Engineer: The target is RNA polymerase subunit sigma-24 from Actinomycetes.

Target sequence: MTDVAELYARHRLPLTRLAVAMLGDLASAEDAVQEVFVKLWSRAELLEKVASPSAYLRTAVVNRARSVQRRRKTEREYRALFVPDVEPAEATAMVPLEYREVAVAVRELPMRQREVLALRYWADLSEADIAQTLGITRGTVKSAASRGMRTLTERLKN

Starting minibinder sequence: MKLTEAELEALVARLVREIQAELRSPDGDPARLEALVAELKSVARQLFEIDYAFPEYRALYGPLLNNIIRRQNGLPPDDDD

This is the structural model for those sequences.
Amino acid sequence: MTDVAELYARHRLPLTRLAVAMLGDLASAEDAVQEVFVKLWSRAELLEKVASPSAYLRTAVVNRARSVQRRRKTEREYRALFVPDVEPAEATAMVPLEYREVAVAVRELPMRQREVLALRYWADLSEADIAQTLGITRGTVKSAASRGMRTLTERLKN
Amino acid sequence: MKLTEAELEALVARLVREIQAELRSPDGDPARLEALVAELKSVARQLFEIDYAFPEYRALYGPLLNNIIRRQNGLPPDDDD
Repeated sequence: MTDVAELYARHRLPLTRLAVAMLGDLASAEDAVQEVFVKLWSRAELLEKVASPSAYLRTAVVNRARSVQRRRKTEREYRALFVPDVEPAEATAMVPLEYREVAVAVRELPMRQREVLALRYWADLSEADIAQTLGITRGTVKSAASRGMRTLTERLKN
Repeated sequence: MKLTEAELEALVARLVREIQAELRSPDGDPARLEALVAELKSVARQLFEIDYAFPEYRALYGPLLNNIIRRQNGLPPDDDD
């Protein structure tokens, strides 16, 4: 029997980190992760059907994050009139400049490249697992990772 | 009075169990469920703010930054993690 409290405690932070990397703000990331878990808790029997609860949760969070990103792209010009939502100001203020520059550069990557790098570095997934999670080929994963790294390397020249 | 990280984690565990119990109860109270979920969001936020200090930010972006620097210096990536 799956202990839902232990599952949440184990995965909350890594999943929130992944969602922050994909969405760029803590509030949206927390909402995405919480929606995934609340839905899971109402249907705990779903966990009996999956080989890996971790993989299930990552996929669910990625799918939710992609849905939010698509809505934002459609609403981008409308939202230009508003102050962006909350970022973790205290953590950001204490972080060396080069780390903040990497974070900004990652958020500016095309969506496919951002997703692939986030899954590789935040979720520590293999290329095969990334391909499965995103529903794309391994060749596409490799190409997106390579292009993303190239862009980051060029933008962060010093 | 601020709760410690350990106290917040214990509270999270209790809230998750209470939420699950409420969701699975035929007599579940929607107002109580909403209150529990709101409390969980608040506690989870406090935990994340504790964890989102520079060491955790380094964990998130450090390996990526390392490989960017290695690539800038003509070195292969350090991807054995």

Analyst: All structures and binding effects here are computed predictions, not laboratory measurements.

Engineer: What does G62F do in the first round?

Analyst: Gly62, in the binder's third helix, only grazes target Tyr99. With phenylalanine there, predicted binding is essentially unchanged, so the starting design remains the parent sequence, the best so far. The ring finds no lasting partner, which probably explains why its bulk adds nothing. Nearby, target Tyr99 trades its contact with binder Phe54 for one with binder Tyr61.

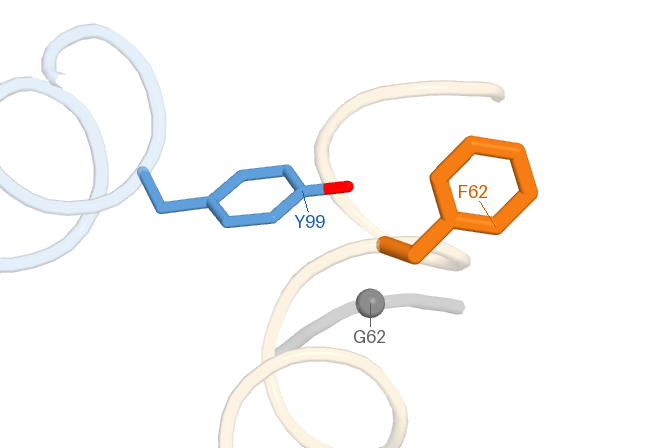
G62F is shown near target Tyr99, with the old side chain gray, the new one orange and target residues blue. The close-ups each come from a single predicted structure, whose polar contacts are dashed; the text counts only contacts that most of the models share.

Engineer: What about R71I, further along that helix?

Analyst: Binder Arg71 rests against target Thr153. The replacement is expected neither to help nor to hurt, and it is not kept. The isoleucine cannot be placed reliably, but the outcome suggests that a positive charge is not essential here.

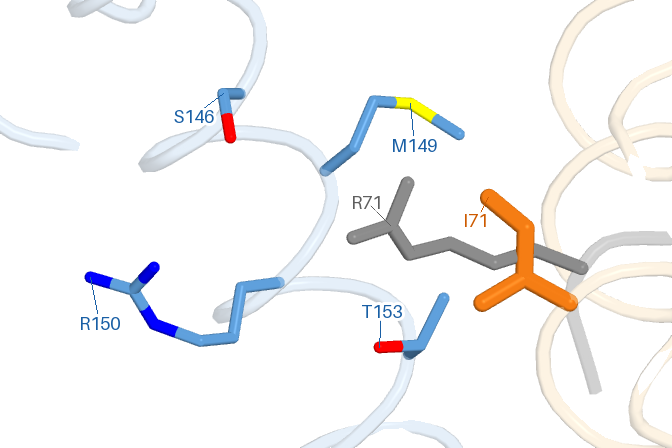
R71I is shown with target Ser146, Met149, Arg150 and Thr153.

Engineer: And R58Q?

Analyst: Arg58, early in the binder's third helix, leans on target Tyr99. Predicted binding stays level, and the parent sequence stands. Glutamine touches the same tyrosine, so that contact probably depends little on charge.

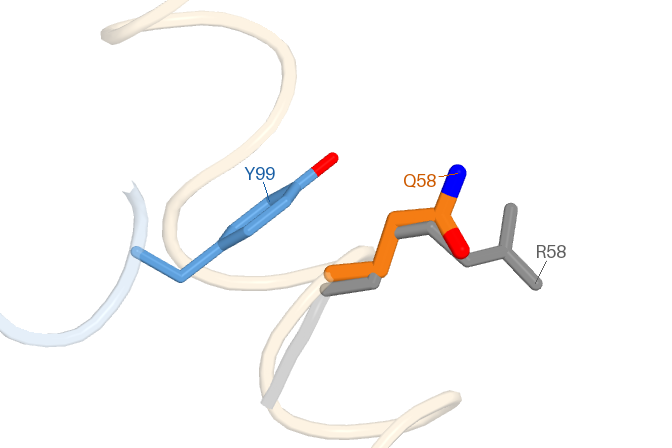
R58Q is shown beside target Tyr99.

Engineer: How does R24L/R45Y fare?

Analyst: Binder Arg24, in the first helix, forms a salt bridge with target Glu45. Binder Arg45, in the second, bridges to target Glu30 and touches target Leu26. The pair gives a predicted loss and is dropped. The new geometry is uncertain, but neither leucine nor tyrosine can supply the positive charge those glutamates paired with. That is a plausible cause, though neither replacement can be blamed individually.

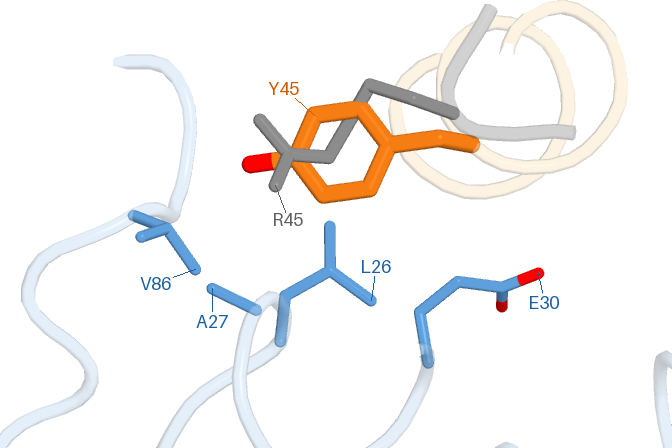
R45Y is shown with target Leu26, Ala27, Glu30 and Val86.

Engineer: What happens with Q20K/E56D?

Analyst: Gln20, in the binder's first helix, contacts target Val4, while Glu56, in its third, forms a salt bridge with target Arg17. Together these replacements are expected to reduce affinity, so both are left behind. With no dependable structure, the cause is open. Lysine may bring charge too near a nonpolar surface, or aspartate, one carbon shorter than glutamate, may struggle to reach the arginine.

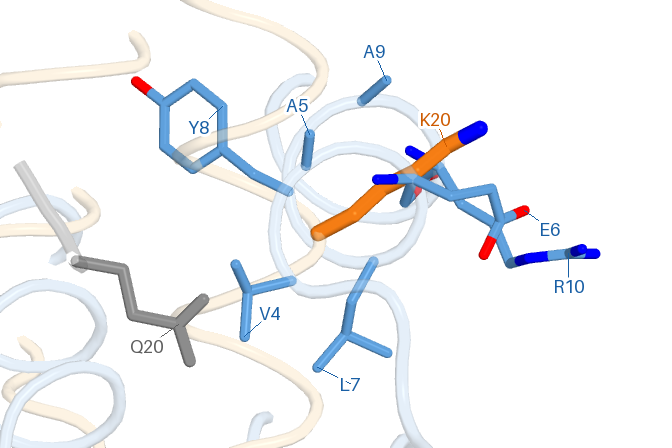
Q20K is laid onto the earlier design's pose, near target Val4, Ala5 and Tyr8.

Engineer: What does Y52A do?

Analyst: Tyr52, in the binder's second helix, just brushes target Val20. Predicted binding is about the same, so the parent sequence keeps its tyrosine. Alanine makes no consistent contact, and target Tyr99 loses binder Phe54 and Tyr57 while gaining binder Tyr61. The ring at position 52 seems to contribute little in this setting.

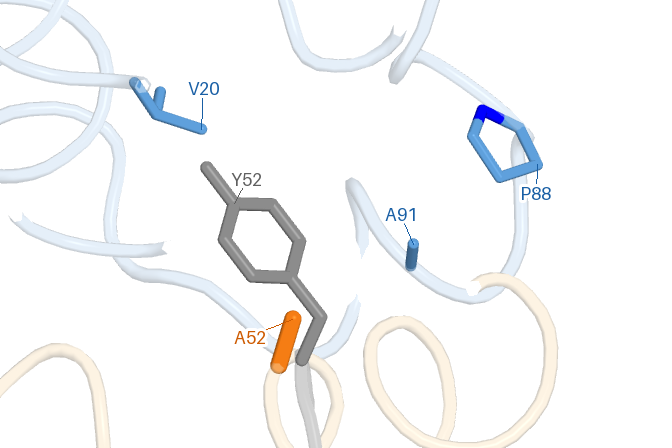
Y52A is shown with target Val20, Pro88 and Ala91.

Engineer: What about Q20R on its own?

Analyst: This again replaces the binder glutamine lying against target Val4. It is predicted to diminish binding and is not retained. Where the arginine settles is unclear. Both variants with a positive residue here fare worse, which suggests that the site suits a neutral or shorter side chain, although only this round isolates the position.

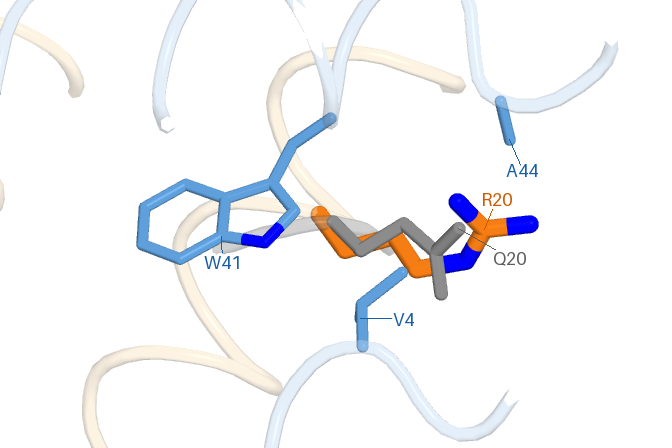
Q20R is shown with target Val4, Trp41 and Ala44.

Engineer: And F48L, in the second helix?

Analyst: Binder Phe48 sits against target Leu13, Thr16 and Leu26. There is no appreciable predicted change, and phenylalanine stays. Leucine is also hydrophobic and may cover enough of this patch, but its placement is too uncertain to confirm that.

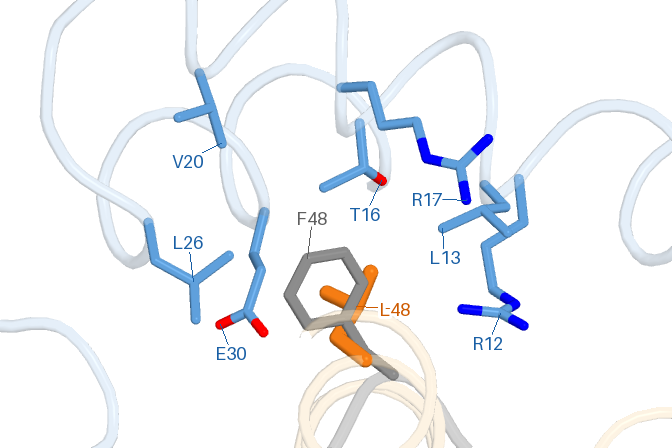
F48L is shown among target residues including Leu13, Thr16, Arg17 and Leu26.

Engineer: How does V16I compare with the parent sequence?

Analyst: Val16, in the binder's first helix, nestles among target Val4, Ala5, Tyr8 and Trp41. Isoleucine is expected to hurt binding, so valine remains. No reliable arrangement emerges, but a snug site could explain the result: isoleucine has the same chemistry and just one more carbon, for which there may be no room.

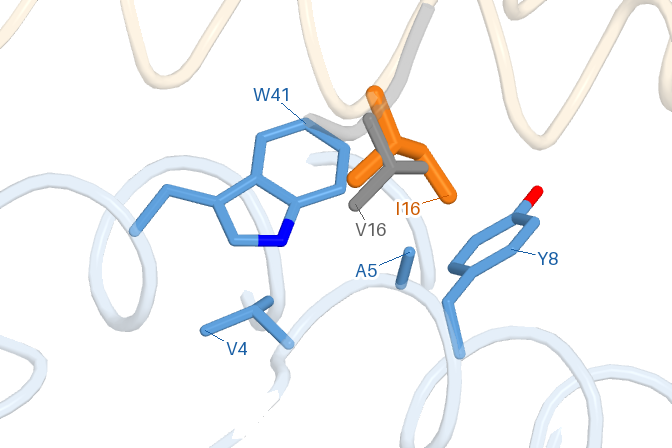
V16I is shown with target Val4, Ala5, Tyr8 and Trp41.

Engineer: What comes of D51G/F54Y?

Analyst: Asp51, in the binder's second helix, forms a salt bridge with target Arg12 and touches target Leu13. Binder Phe54, in the following loop, meets target Val95, Pro96 and Tyr99. Predicted binding is reduced, and the pair is discarded. The new contacts are unresolved. Glycine removes the charge and tends to loosen helices, while tyrosine adds a hydroxyl beside a largely nonpolar patch, so either could be responsible.

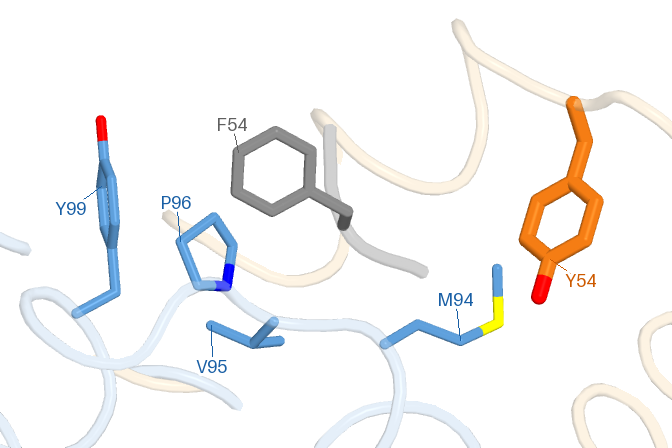
F54Y is laid onto the earlier design's pose, with target Met94, Val95, Pro96 and Tyr99.

Engineer: What about P63R?

Analyst: Pro63, in the binder's third helix, touches target Tyr121. This replacement brings a predicted gain and enters the parent sequence. Arginine keeps the tyrosine contact and adds a salt bridge to target Asp124. That pairing, perhaps along with removing a proline from a helix, appears to outweigh the nearby positive charge of target Arg120. It also comes at the cost of binder Phe54 leaving target Pro96 and Tyr99, and binder Tyr57 leaving that same tyrosine.

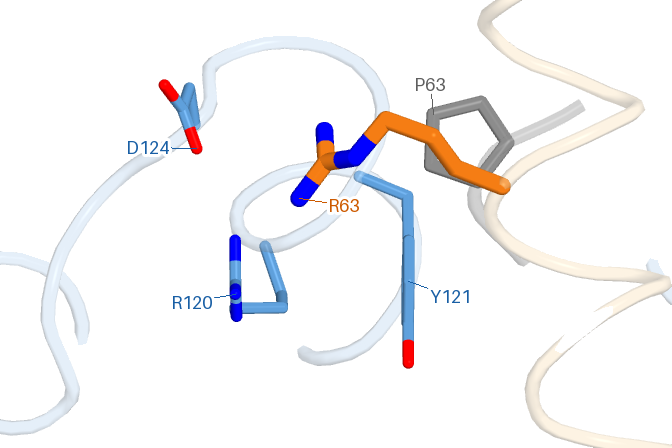
P63R is shown with target Arg120, Tyr121 and Asp124.

Engineer: How does R17W do on that background?

Analyst: The binder's Arg17, in its first helix, only skims target Ala5 in this parent sequence. Tryptophan is expected to reduce affinity and is not adopted. Its position is uncertain, and so faint an original contact does not explain the loss.

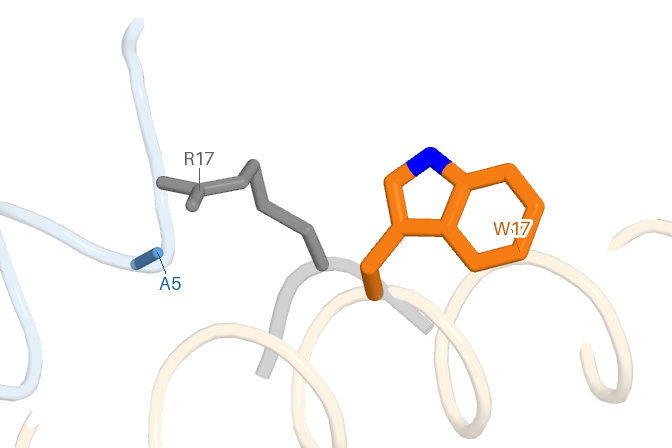
R17W is shown beside target Ala5.

Engineer: And K41L/R63E?

Analyst: Lys41, in the binder's second helix, forms a salt bridge with target Asp31. Binder Arg63 forms one with target Asp124, beside target Tyr121 and Arg120. The predicted loss is large, and both original residues stay. The variant has no trustworthy structure, but leucine cannot make the first bridge, and glutamate may turn the second into repulsion. How the damage divides between them is unknown.

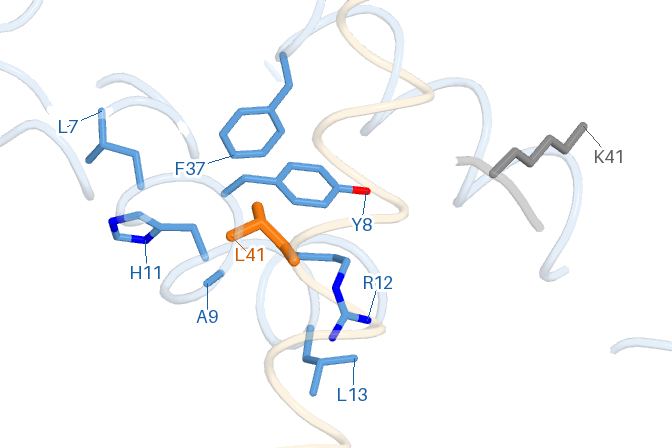
K41L is laid onto the earlier design's pose, with target residues including Tyr8, His11, Arg12 and Phe37.

Engineer: What does V37K do?

Analyst: Val37, in the binder's second helix, touches target Gln34 and makes a backbone hydrogen bond to it. Predicted binding is greatly improved, and Lys37 joins Arg63 in the parent sequence. The hydrogen bond persists, and the side chain now lies against target Val38. Elsewhere, binder Phe48 reaches target Arg17, and binder Asp80 pairs with target Arg120. Lysine forms no salt bridge of its own, so the reach of its hydrocarbon stem may be what matters, though these contacts only partly explain so large an effect.

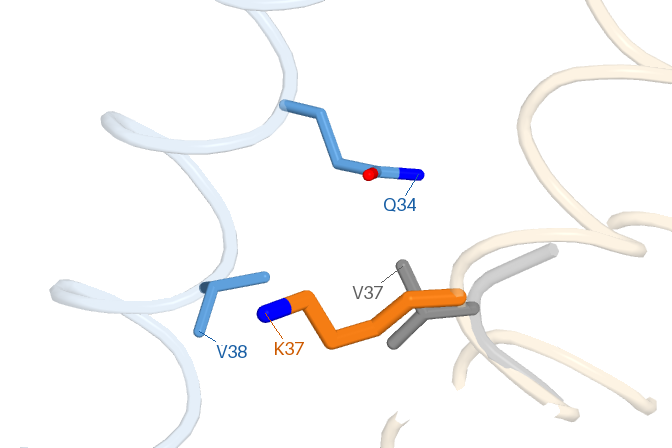
V37K is shown with target Gln34 and Val38.

Engineer: How does R63K compare?

Analyst: Binder Arg63 contacts target Tyr121 and Asp124, and here it also hydrogen bonds to the backbone of target Arg120, close to that residue's positive charge. Lysine leaves predicted binding unchanged, so arginine stays. It keeps the tyrosine contact and the salt bridge while shedding both the hydrogen bond and the close approach of like charges. The shared feature that seems to count is a long, positive side chain reaching the aspartate.

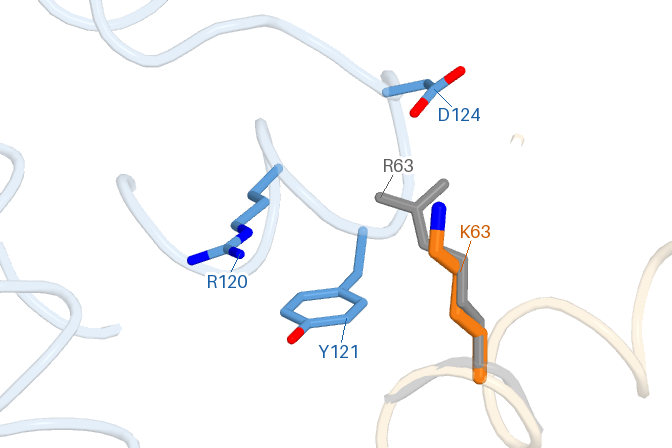
R63K is shown with target Arg120, Tyr121 and Asp124.

Engineer: What does Y52A do in the present parent sequence?

Analyst: Binder Tyr52 now has no persistent contact with the target. Here the replacement is predicted to boost binding, and it is carried forward. Alanine meets target Met94, although binder Asp80 loses its bridge to target Arg120. A small side chain may let the methionine come closer. Because the same replacement is neutral in the starting design, its benefit appears to depend on P63R, V37K or both.

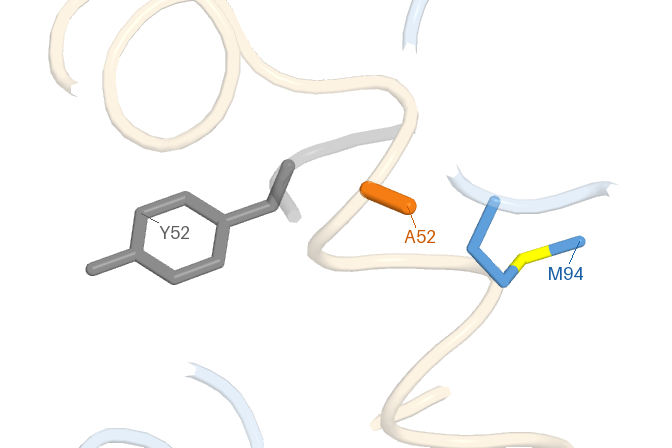
Y52A is shown beside target Met94, with the old binder laid onto the new pose.

Engineer: What about V12A/R58A?

Analyst: Val12, in the binder's first helix, contacts target Tyr8. Binder Arg58 now lies against target Pro96 and Tyr99 and forms a salt bridge with target Glu98. The pair is expected to enhance affinity, and both enter the parent sequence. Ala12 only grazes its tyrosine, while Ala58 retains the proline and tyrosine contacts without the bridge. The contacts do not explain the gain. Alanine's preference for helices or a closer fit might, but neither replacement can take the credit alone.

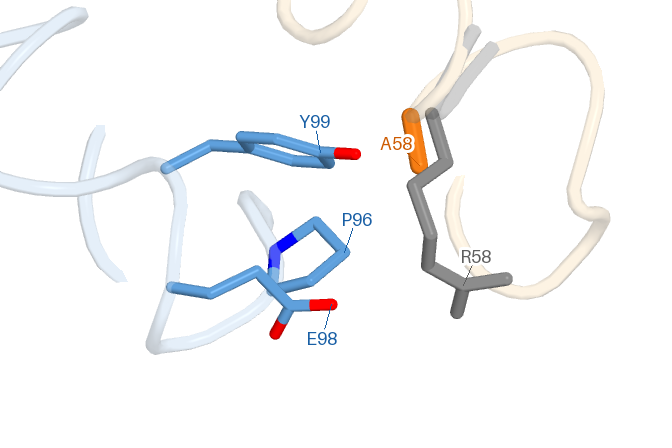
R58A is shown with target Pro96, Glu98 and Tyr99.

Engineer: And F48L in this setting?

Analyst: Binder Phe48 now touches target Arg17 and Met94 as well as Leu13, Thr16 and Leu26. Leucine gives a predicted loss and is set aside. Of those target residues it keeps only Thr16 and Leu26, and a new contact between binder Ile68 and target Met149 apparently does not compensate. The ring spans a broader patch than in the starting design, which may be why leucine is tolerated there but not here.

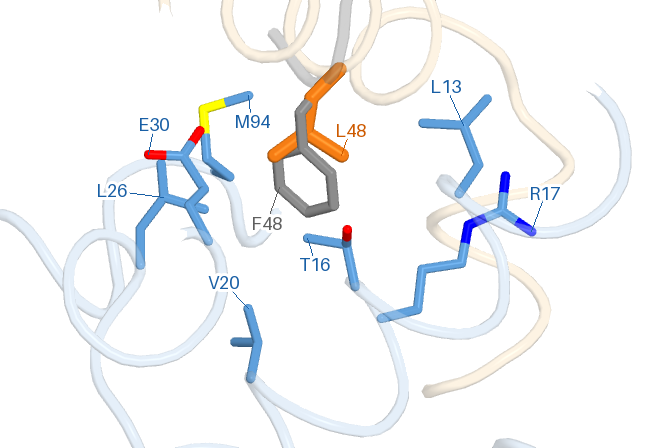
F48L is shown among target residues including Leu13, Thr16, Arg17, Leu26 and Met94.

Engineer: How does R71K fare?

Analyst: Binder Arg71 lies along target Met149, Arg150 and Thr153, with the two arginines' charges close together. Predicted binding holds steady, and the parent sequence is retained. Lysine avoids that close approach but touches only the methionine. Binder Ile68 also gains that methionine contact, while binder Gln72 loses its hydrogen bond to the backbone of target Leu156. These shifts may cancel, and the neutral isoleucine result also points to a tolerant position.

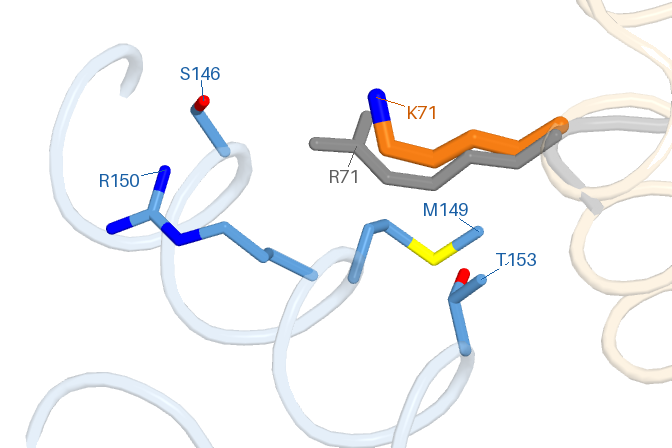
R71K is shown with target Ser146, Met149, Arg150 and Thr153.

Engineer: Which design is best overall?

Analyst: It is the one carrying V12A/V37K/Y52A/R58A/P63R, with a large predicted gain over the start and a confidently modelled interface.

Its sequence is: MKLTEAELEALAARLVREIQAELRSPDGDPARLEALKAELKSVARQLFEIDAAFPEYAALYGRLLNNIIRRQNGLPPDDDD

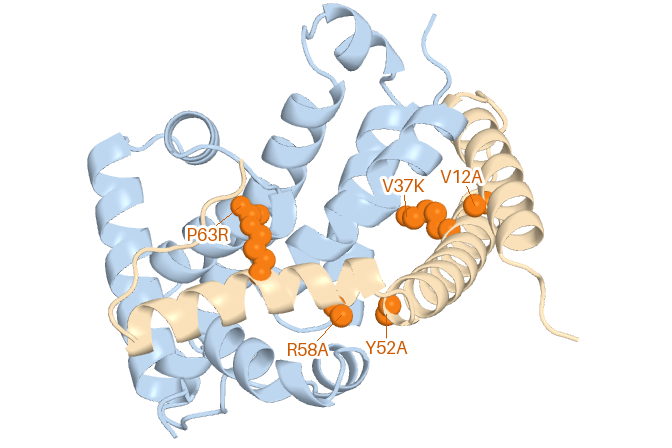
The whole final complex shows the target in pale blue and the binder in pale orange, with side chains that differ from the start as orange spheres.

Engineer: What does this target want from a binder?

Analyst: The predictions favor well-fitted hydrophobic side chains on all three helices. Binder Val16, Ile19, Leu23 and Leu40 gather around target Trp41, with valine preferred to isoleucine at position 16 and neutral glutamine to arginine at position 20. Binder Phe48 provides a broad ring across the patch containing target Leu13, Leu26 and Met94. Binder Leu60, Tyr61, Leu64, Leu65 and Ile68 cover the surface around target Tyr99, Val102, Trp122 and Leu152, although no round varies them.

Around these patches, the predictions favor lysine at binder position 37, reaching target Val38, and arginine or lysine at 63, facing target Asp124. With Lys37 and Arg63 present, they also favor alanine at 52, and then at 12 and 58 together. Binder position 71 appears permissive, and extra bulk at 62 offers nothing.

They argue against tryptophan at binder position 17 and against shrinking Phe48 once its wider patch is engaged. They also favor keeping binder Arg24, Lys41, Arg45, Asp51, Phe54 and Glu56, though that evidence comes only from paired replacements. In particular, they caution against removing or reversing the positive charges that face target Asp31 and Asp124.